What makes a better nanobody against THEM4

The target is a Bacteroidota protein annotated as the acyl-coenzyme A thioesterase THEM4, possibly just one domain of it. The binder is a nanobody of 113 residues.

Target sequence: MKERRKIRNPFRADEYMCFGCSPGNNIGLKLTFEEDDEKLYATWQPDPLFQGYLNVLHGGIIATLLDEAGAWCVYVKAGTAGVTSSLTVKYLKPVHISKGKVSVEAWIVKRSEKNVLISAALYDGEGRLCAEAVLDYFVYPEKIARGRYYYPGREAFRYRSVPPEPQNGQ

Starting nanobody: QVQLVESGGGLVQPGRSLRLSCAASGYIDRLIDAAWYRQAPGKQRELVASILSIDLTIYADSVKGRFTISRDNGKNTVYLQMNSLKPEDTAVYYCNVRRNDYWGQGTQVTVSS

A model of the two together, with the target as the first chain:
């Protein structure tokens, strides 16, 4: 099993109200993410406030979860920022809120100068594949992303390691 | 736990065809983001073809129009139809599923003039 690392959210909170990932957006999803060398991961506890039919997670929320995972793939795997050019979701099974946390995986399939193609999958609380997506992001050169979209650079998404304190005792 | 087994490789003359198969065993709901890679001696492994969850296909420029990737989710099998084979297609071909989660052991394709 590949070891997963937590991803730091470096965006400034006082003007940052992303519906997907801002901890300051009171009506948002407040997503957090992990990664390994290949993939981006999220888990998220569904809330009845986001239902479509009773006990069924709204398909638009599923699309938001998949899109946000794609954006974070761009931030940490592609090292820049972009905008969604297309999001194609295939809904395979309903997601029942009562079954617990959903899981999302995303990974880059292809990168060109201006586009990043991403695959993603969403699983229900019982581990069943419920939705899958292909996302195409139009990406900016990193300099533009920093200036126009406040992209802080790939390293800002990493937690700093604290060196162990030296032991001089014997 | 998922295991991938490639088959269909061999020695063929230029201009001929081969069909590679990659069968998944173990529990897997669907083959999400399946791909064929190849590695020639002394070269880096390169993507040949991918088929994504919505059946969108991607091909390396060197194989466009000659190779076709497909899958049968009922059989958990991915195929690579290789037509008009050239000596430069000689390589070990690897099946990959879910972006490096699962790899096969590889199958040798040799195209000799």

The site is a face of strands carrying Trp107, Val109, Leu117, Tyr123, Glu132 and Val134, bordered by loops bearing Glu38, Lys39, Lys93 and Leu129. Numbering is sequential along each chain, with no antibody scheme. Mutated residues always belong to the nanobody, and the partners they touch belong to the target.

Every structure and binding effect here comes from computation, and none is measured. The starting nanobody is the first running best.

Round 1. Problem: What's the likely effect of Ser53Thr with Asn100His? Ser53 in CDR2 rests against Glu132, and Asn100 in CDR3 hydrogen-bonds to Glu38. Solution: Likely a loss in predicted binding. The model cannot place this variant reliably. Both replacements are bulkier, and either could be responsible.

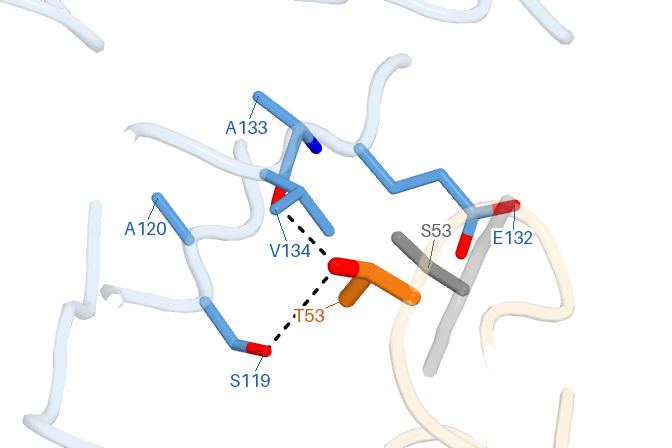
Ser53Thr near target Ser119, Glu132 and Val134, with the old side chain gray, the new one orange and the target's residues blue. Each close-up shows one of several predicted models, with close polar atoms joined by dashes; only those that persist from model to model count as bonds in the text.

Round 2. Problem: Imagine a nanobody that differs from the running best only by Arg98Leu. This CDR3 arginine forms a salt bridge with Glu105 and hydrogen-bonds to Tyr123 and, through its backbone, to Lys39. How would predicted affinity compare? Solution: Much lower predicted affinity, with no dependable pose. Leucine has neither the charge nor the hydrogen-bond donors of arginine, which may explain the drop.

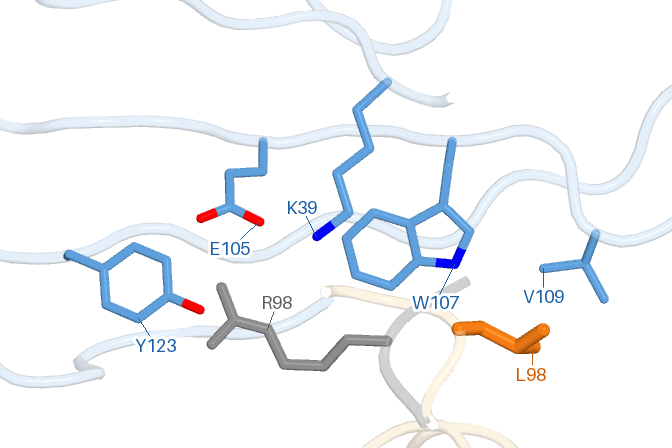
Arg98Leu laid onto the earlier design's pose, beside target Lys39, Glu105 and Tyr123.

Round 3. Problem: Sort Arg98Ala, which trims away that same side chain facing Glu105 and Tyr123, into one of three predicted bins: stronger, weaker or unchanged. Solution: Weaker, by prediction, and again the placement is uncertain. With both leucine and alanine falling short, arginine's reach and polar tip seem to matter.

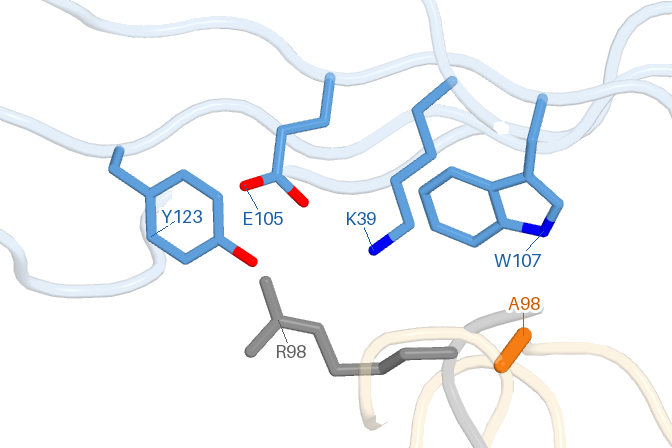
Arg98Ala with target Lys39, Glu105, Trp107 and Tyr123.

Round 4. Problem: Is a variant with Ile32Ala and Arg99Phe predicted to bind less well than the running best? Ile32 in CDR1 lies against Trp107 and Leu129. Arg99 in CDR3 pairs with Glu38, leans on Trp107 and hydrogen-bonds to the Ile108 backbone. Solution: Yes, it is predicted to bind less well. No clear pose emerges, and the loss of nonpolar bulk at 32 cannot be separated from the change at 99.

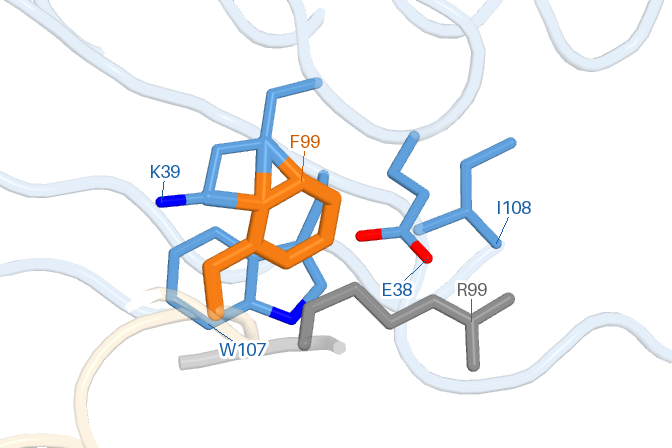
Arg99Phe among target Glu38, Lys39, Trp107 and Ile108.

Round 5. Problem: Is the Asp29Asn version expected to be a better binder than the running best? Asp29 in CDR1 sits against Leu129. Solution: No, it is expected to be poorer, and its pose is unresolved. The shape hardly changes, which points to the negative charge, although the starting contact with leucine doesn't explain why.

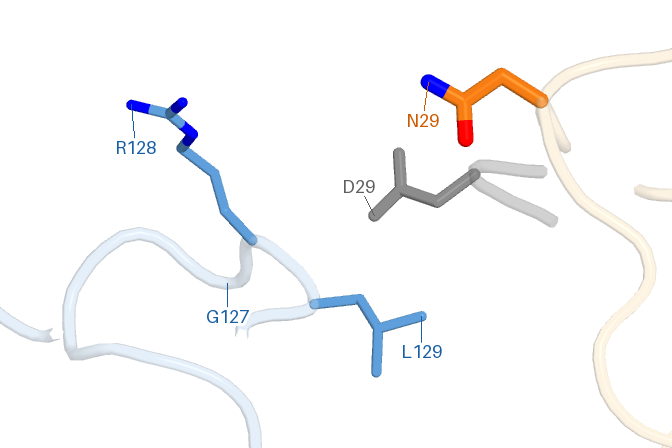
Asp29Asn laid onto the earlier design's pose, beside target Gly127, Arg128 and Leu129.

Round 6. Problem: What's the likely effect of Arg30Thr? This CDR1 arginine makes a salt bridge with Glu132 and touches Leu92 and Leu129, while lying near the positive Lys90. Solution: Likely no real change, so the running best stays. Threonine only grazes Leu92, Leu129 and Glu132, and the nanobody's Arg98 now rests on Tyr123. Relief from repulsion by Lys90 may offset the lost salt bridge.

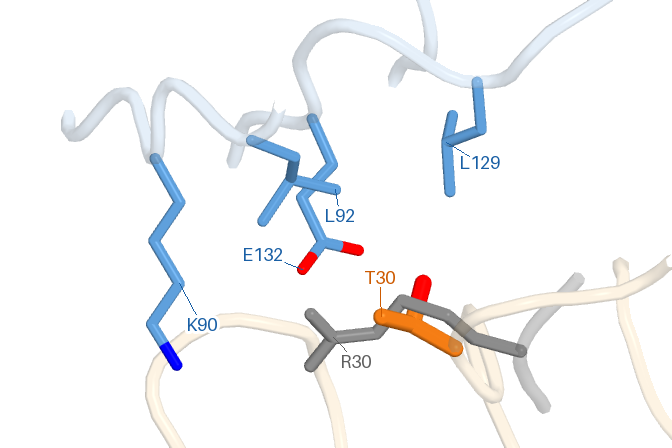
Arg30Thr with target Lys90, Leu92, Leu129 and Glu132.

Round 7. Problem: Imagine changing only Arg99His, replacing the arginine that reaches Glu38, Trp107 and the Ile108 backbone. How would predicted affinity compare? Solution: Higher predicted affinity, and this becomes the running best. Histidine nestles against Glu38, Lys39 and Trp107, while the nanobody's Asp33 gains a hydrogen bond to Ser119. A compact, polar, mostly neutral ring plausibly suits a spot bordered by both charges and a tryptophan.

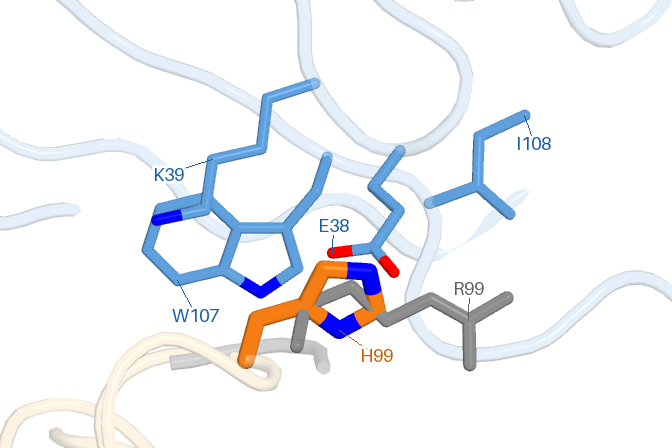
Arg99His with target Glu38, Lys39, Trp107 and Ile108.

Round 8. Problem: Where do the predictions put Asp29Phe with Ile58Asp: stronger, weaker or unchanged? In the running best, Asp29 forms a salt bridge with Lys93 and hydrogen-bonds to the Leu129 backbone. Ile58 in CDR2 touches Lys110. Solution: Far weaker in the prediction, with no trustworthy pose. Phenylalanine cannot keep the salt bridge, but the new charge at 58 may also contribute.

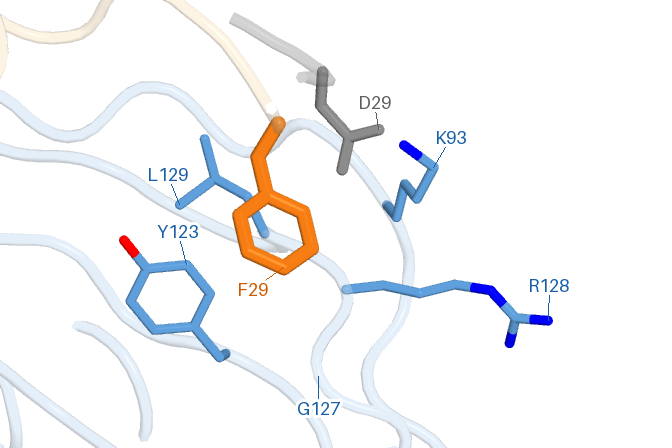
Asp29Phe near target Lys93, Arg128 and Leu129.

Round 9. Problem: Would Ser53Ala, removing the hydroxyl from the residue against Glu132, be predicted to bind less well? Solution: Yes, weaker binding is expected. Alanine still touches Glu132 and adds Ala133, so the contacts don't account for the loss.

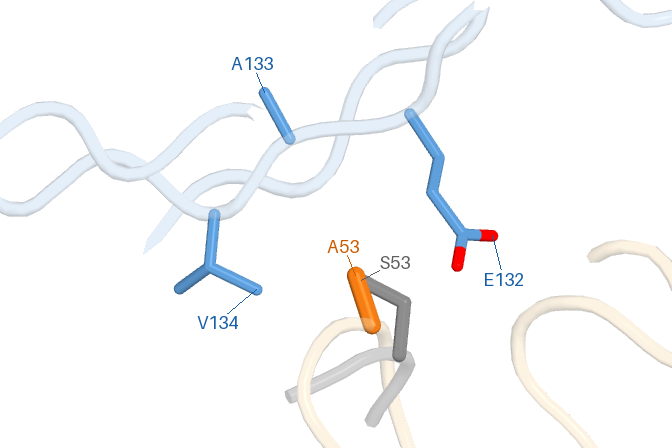
Ser53Ala beside target Glu132, Ala133 and Val134.

Round 10. Problem: Is Arg30Gly with Ile32Val expected to make a better binder? Arg30 still pairs with Glu132 close to Lys90, and Ile32 lies on Trp107 and Leu129. Solution: Yes, a better one by prediction, and both mutations join the running best. Gly30 just brushes Leu129, Val32 keeps isoleucine's partners and adds Ala121, and the nanobody's His99 gains a hydrogen bond to the Glu38 backbone. Smaller side chains may let CDR1 settle closer, though neither mutation can be credited alone.

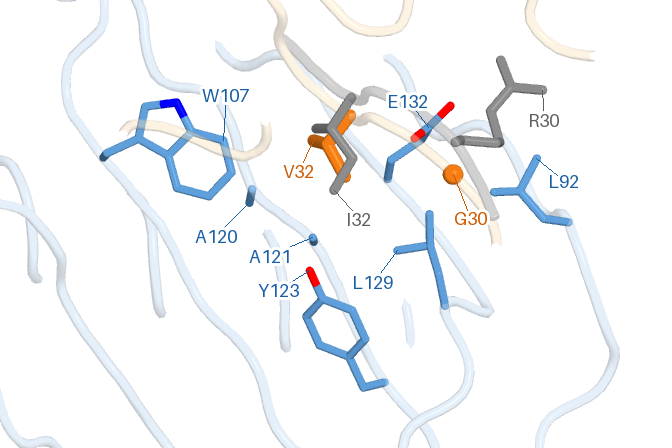
Ile32Val and Arg30Gly with target Trp107, Ala121, Leu129 and Glu132.

Round 11. Problem: What's the likely effect of Leu52Ile? This CDR2 leucine covers the nonpolar patch of Val109, Leu117 and Val134. Solution: Likely a large loss in predicted binding. Isoleucine trades Leu117 for Ser119. The nanobody's Ser53 gives up its backbone bond with Lys90 for bonds to Ser119 and Ala120, while its Asp29 and Ile58 lose packing on Leu129 and Lys110 respectively. Branching nearer the backbone seems to shift the loop, and the new hydrogen bonds do not compensate.

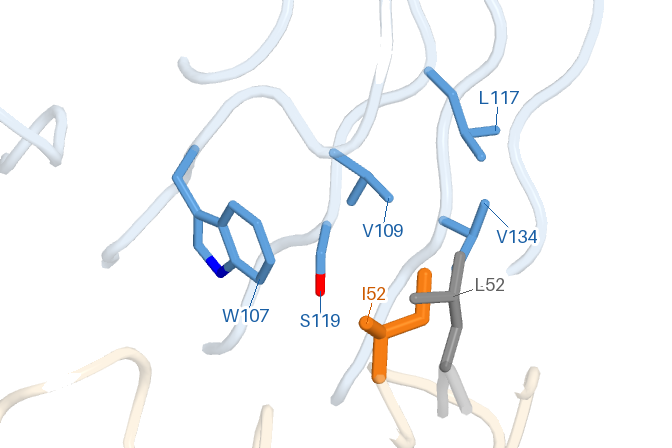
Leu52Ile against target Val109, Leu117, Ser119 and Val134.

Round 12. Problem: Imagine the running best with Gly30Tyr and Leu52Pro. Gly30 hardly reaches Leu129, while Leu52 spans Val109, Leu117 and Val134. How would predicted affinity compare? Solution: Much lower predicted affinity. Tyr30 touches Leu92 and Leu129 and hydrogen-bonds to Glu132. Pro52 makes a backbone bond to Ser119 but keeps only Val109 from the patch. The nanobody's Asp29 also loses Leu129, and its Val32 loses Ala121. Uncovering the patch is a plausible cost, as is crowding in CDR1.

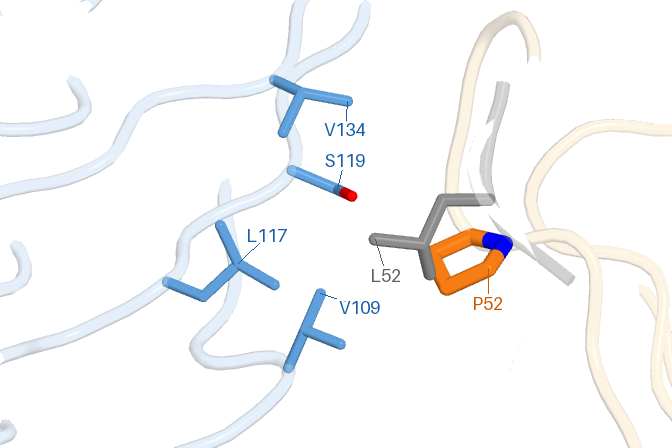
Leu52Pro with target Val109, Leu117, Ser119 and Val134.

Round 13. Problem: Is Val32Ile with Leu56Phe predicted to be stronger, weaker or unchanged? Val32 meets Trp107, Ala121 and Leu129, and Leu56 in CDR2 skims Leu117. Solution: Much weaker, as modelled. Ile32 keeps the same partners and Phe56 presses on Leu117, but the nanobody's Ser53 loses its bond to Lys90 and its His99 lets go of Glu38. Extra bulk at either position may unseat the other contacts.

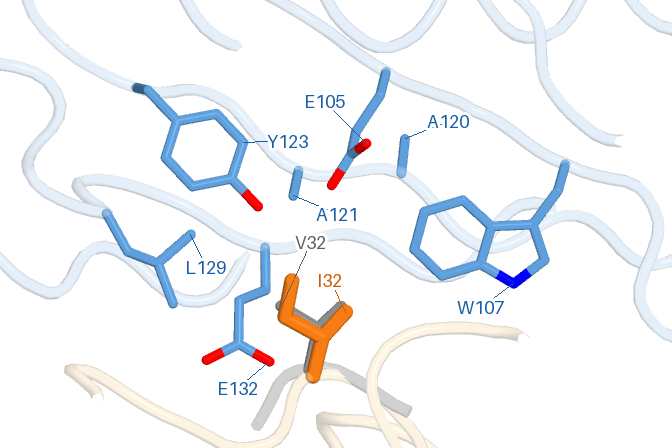
Val32Ile near target Trp107, Ala121 and Leu129.

Round 14. Problem: Would Asp29Ile with Val32Ala be expected to bind less well? Asp29 pairs with Lys93, touches Arg128 and bonds to the Leu129 backbone, while Val32 sits among Trp107, Ala121 and Leu129. Solution: Yes, far less well by prediction, and no pose is convincing. The pair removes both a charge and nonpolar bulk, and their shares are unknown.

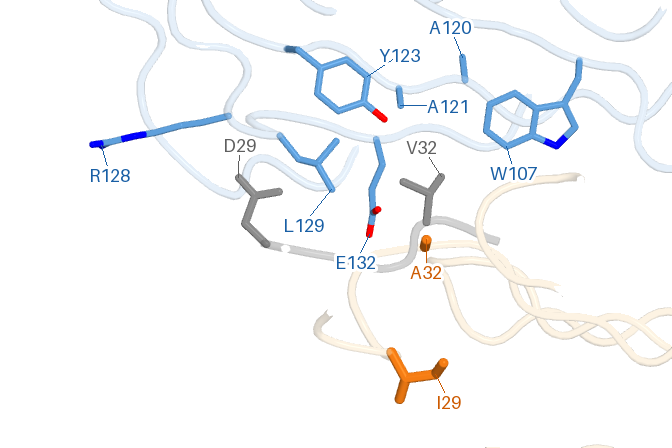
Val32Ala and Asp29Ile with target Trp107, Ala121, Arg128 and Leu129.

Round 15. Problem: Does Asp29Asn with Gly30Asn improve on the running best? Asp29 holds Lys93 and the Leu129 backbone, and Gly30 makes almost no contact. Solution: No, it is predicted to be far poorer. Asn29 only skims Lys93 and Leu129, Asn30 scarcely reaches Leu92, Leu129 and Glu132, and the nanobody's His99 loses its bond to the Glu38 backbone. This fits round 5 in suggesting that the charge at 29 matters, though Asn30 may add to the loss.

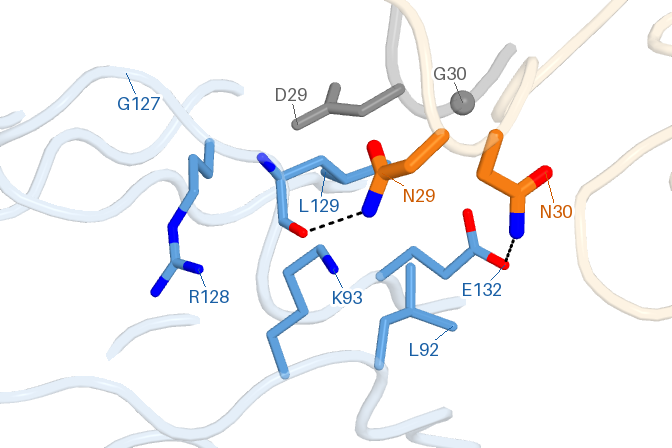
Asp29Asn and Gly30Asn with target Lys93, Arg128, Leu129 and Glu132.

Round 16. Problem: What's the likely effect of Val32His with Ser53Arg? Val32 occupies the nonpolar spot by Trp107, and Ser53 touches Glu132 while its backbone bonds to Lys90. Solution: Likely a large loss, with no settled pose. Either larger side chain could crowd the strands, even with Glu132 nearby as a possible partner for arginine.

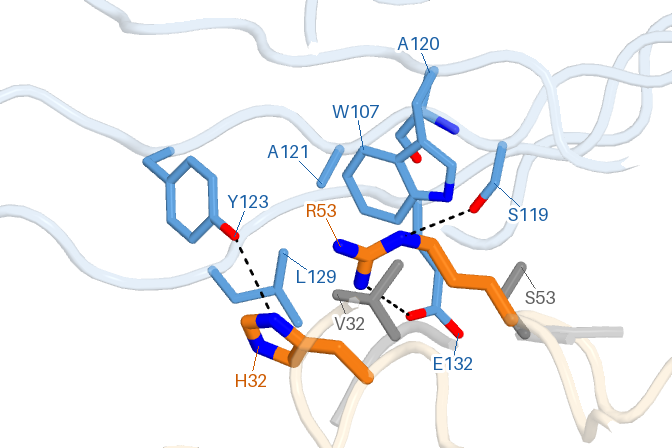
Ser53Arg and Val32His near target Trp107, Ala121, Leu129 and Glu132.

Round 17. Problem: Imagine adding Gly30Arg and His99Phe. Gly30 lies lightly by Leu129, and His99 touches Lys39 and Trp107 and bonds to the Glu38 backbone. How would predicted affinity compare? Solution: Far lower predicted affinity. Arg30 regains its salt bridge with Glu132, along with its closeness to Lys90. Phe99 packs like histidine but lacks the hydrogen bond. The nanobody's Asp29 loses Leu129 and its Val32 loses Ala121, as in round 12, hinting that bulk at 30 disturbs its neighbours.

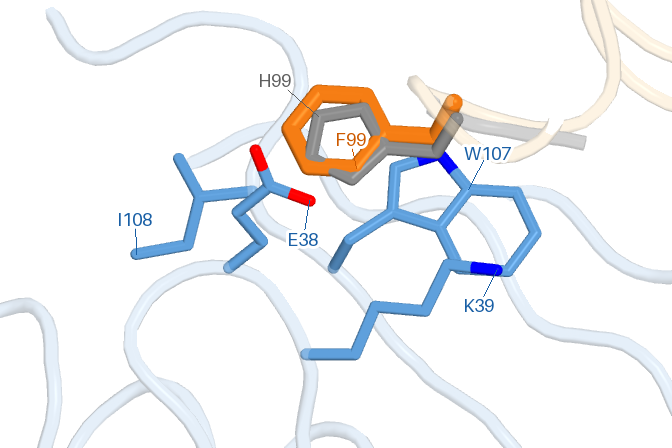
His99Phe with target Glu38, Lys39, Trp107 and Ile108.

Round 18. Problem: Which predicted bin fits Ser53Glu with Arg98Tyr: stronger, weaker or unchanged? Ser53 meets Lys90 and Glu132, while Arg98 now rests on Tyr123 and bonds to Lys39 through its backbone. Solution: Far weaker, according to the model, which cannot position it confidently. Glutamate may be repelled by Glu132, and tyrosine may be a poor substitute for arginine, but the two effects cannot be separated.

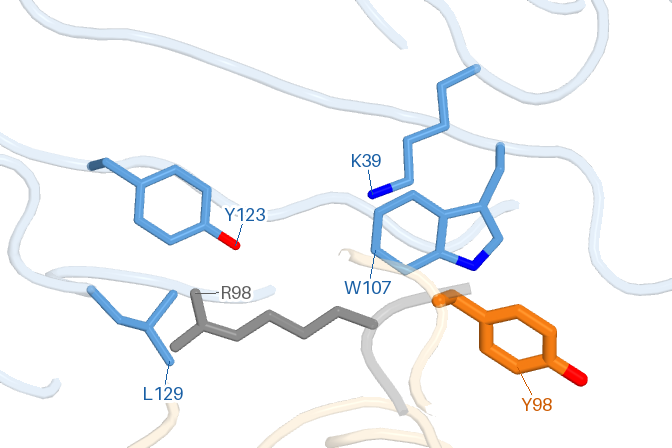
Arg98Tyr laid onto the earlier design's pose, near target Lys39, Trp107 and Tyr123.

The best design overall comes from round 10 and carries Arg30Gly, Ile32Val and Arg99His. It is predicted to bind far better than the start, with a confidently modelled interface.

Final nanobody: QVQLVESGGGLVQPGRSLRLSCAASGYIDGLVDAAWYRQAPGKQRELVASILSIDLTIYADSVKGRFTISRDNGKNTVYLQMNSLKPEDTAVYYCNVRHNDYWGQGTQVTVSS

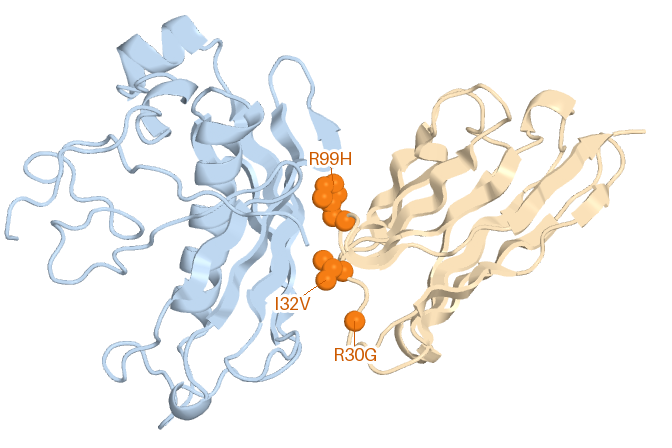
The final complex, with the target pale blue, the nanobody pale orange and the side chains that differ from the start as orange spheres.

So what does this target want? In CDR1, the predictions favor a negative charge at 29 for the target's Lys93, and glycine at 30 together with valine at 32, which fits among Trp107, Ala121 and Leu129. In CDR2, they favor leucine at 52 over the target's Val109, Leu117 and Val134, with a small, polar serine at 53. In CDR3, they favor arginine at 98 by the target's Tyr123 and histidine at 99 between Glu38, Lys39 and Trp107.

The nanobody's Asp33, Ile54, Ile58, Asn100 and Asp101 complete the interface, but none is tested alone. The predictions argue against neutralizing Asp29, reshaping Leu52, replacing Ser53 or Arg98, and, more tentatively, adding bulk at 30 or 32. Here a new contact often comes at the expense of others, so each mutation is best judged across the whole interface.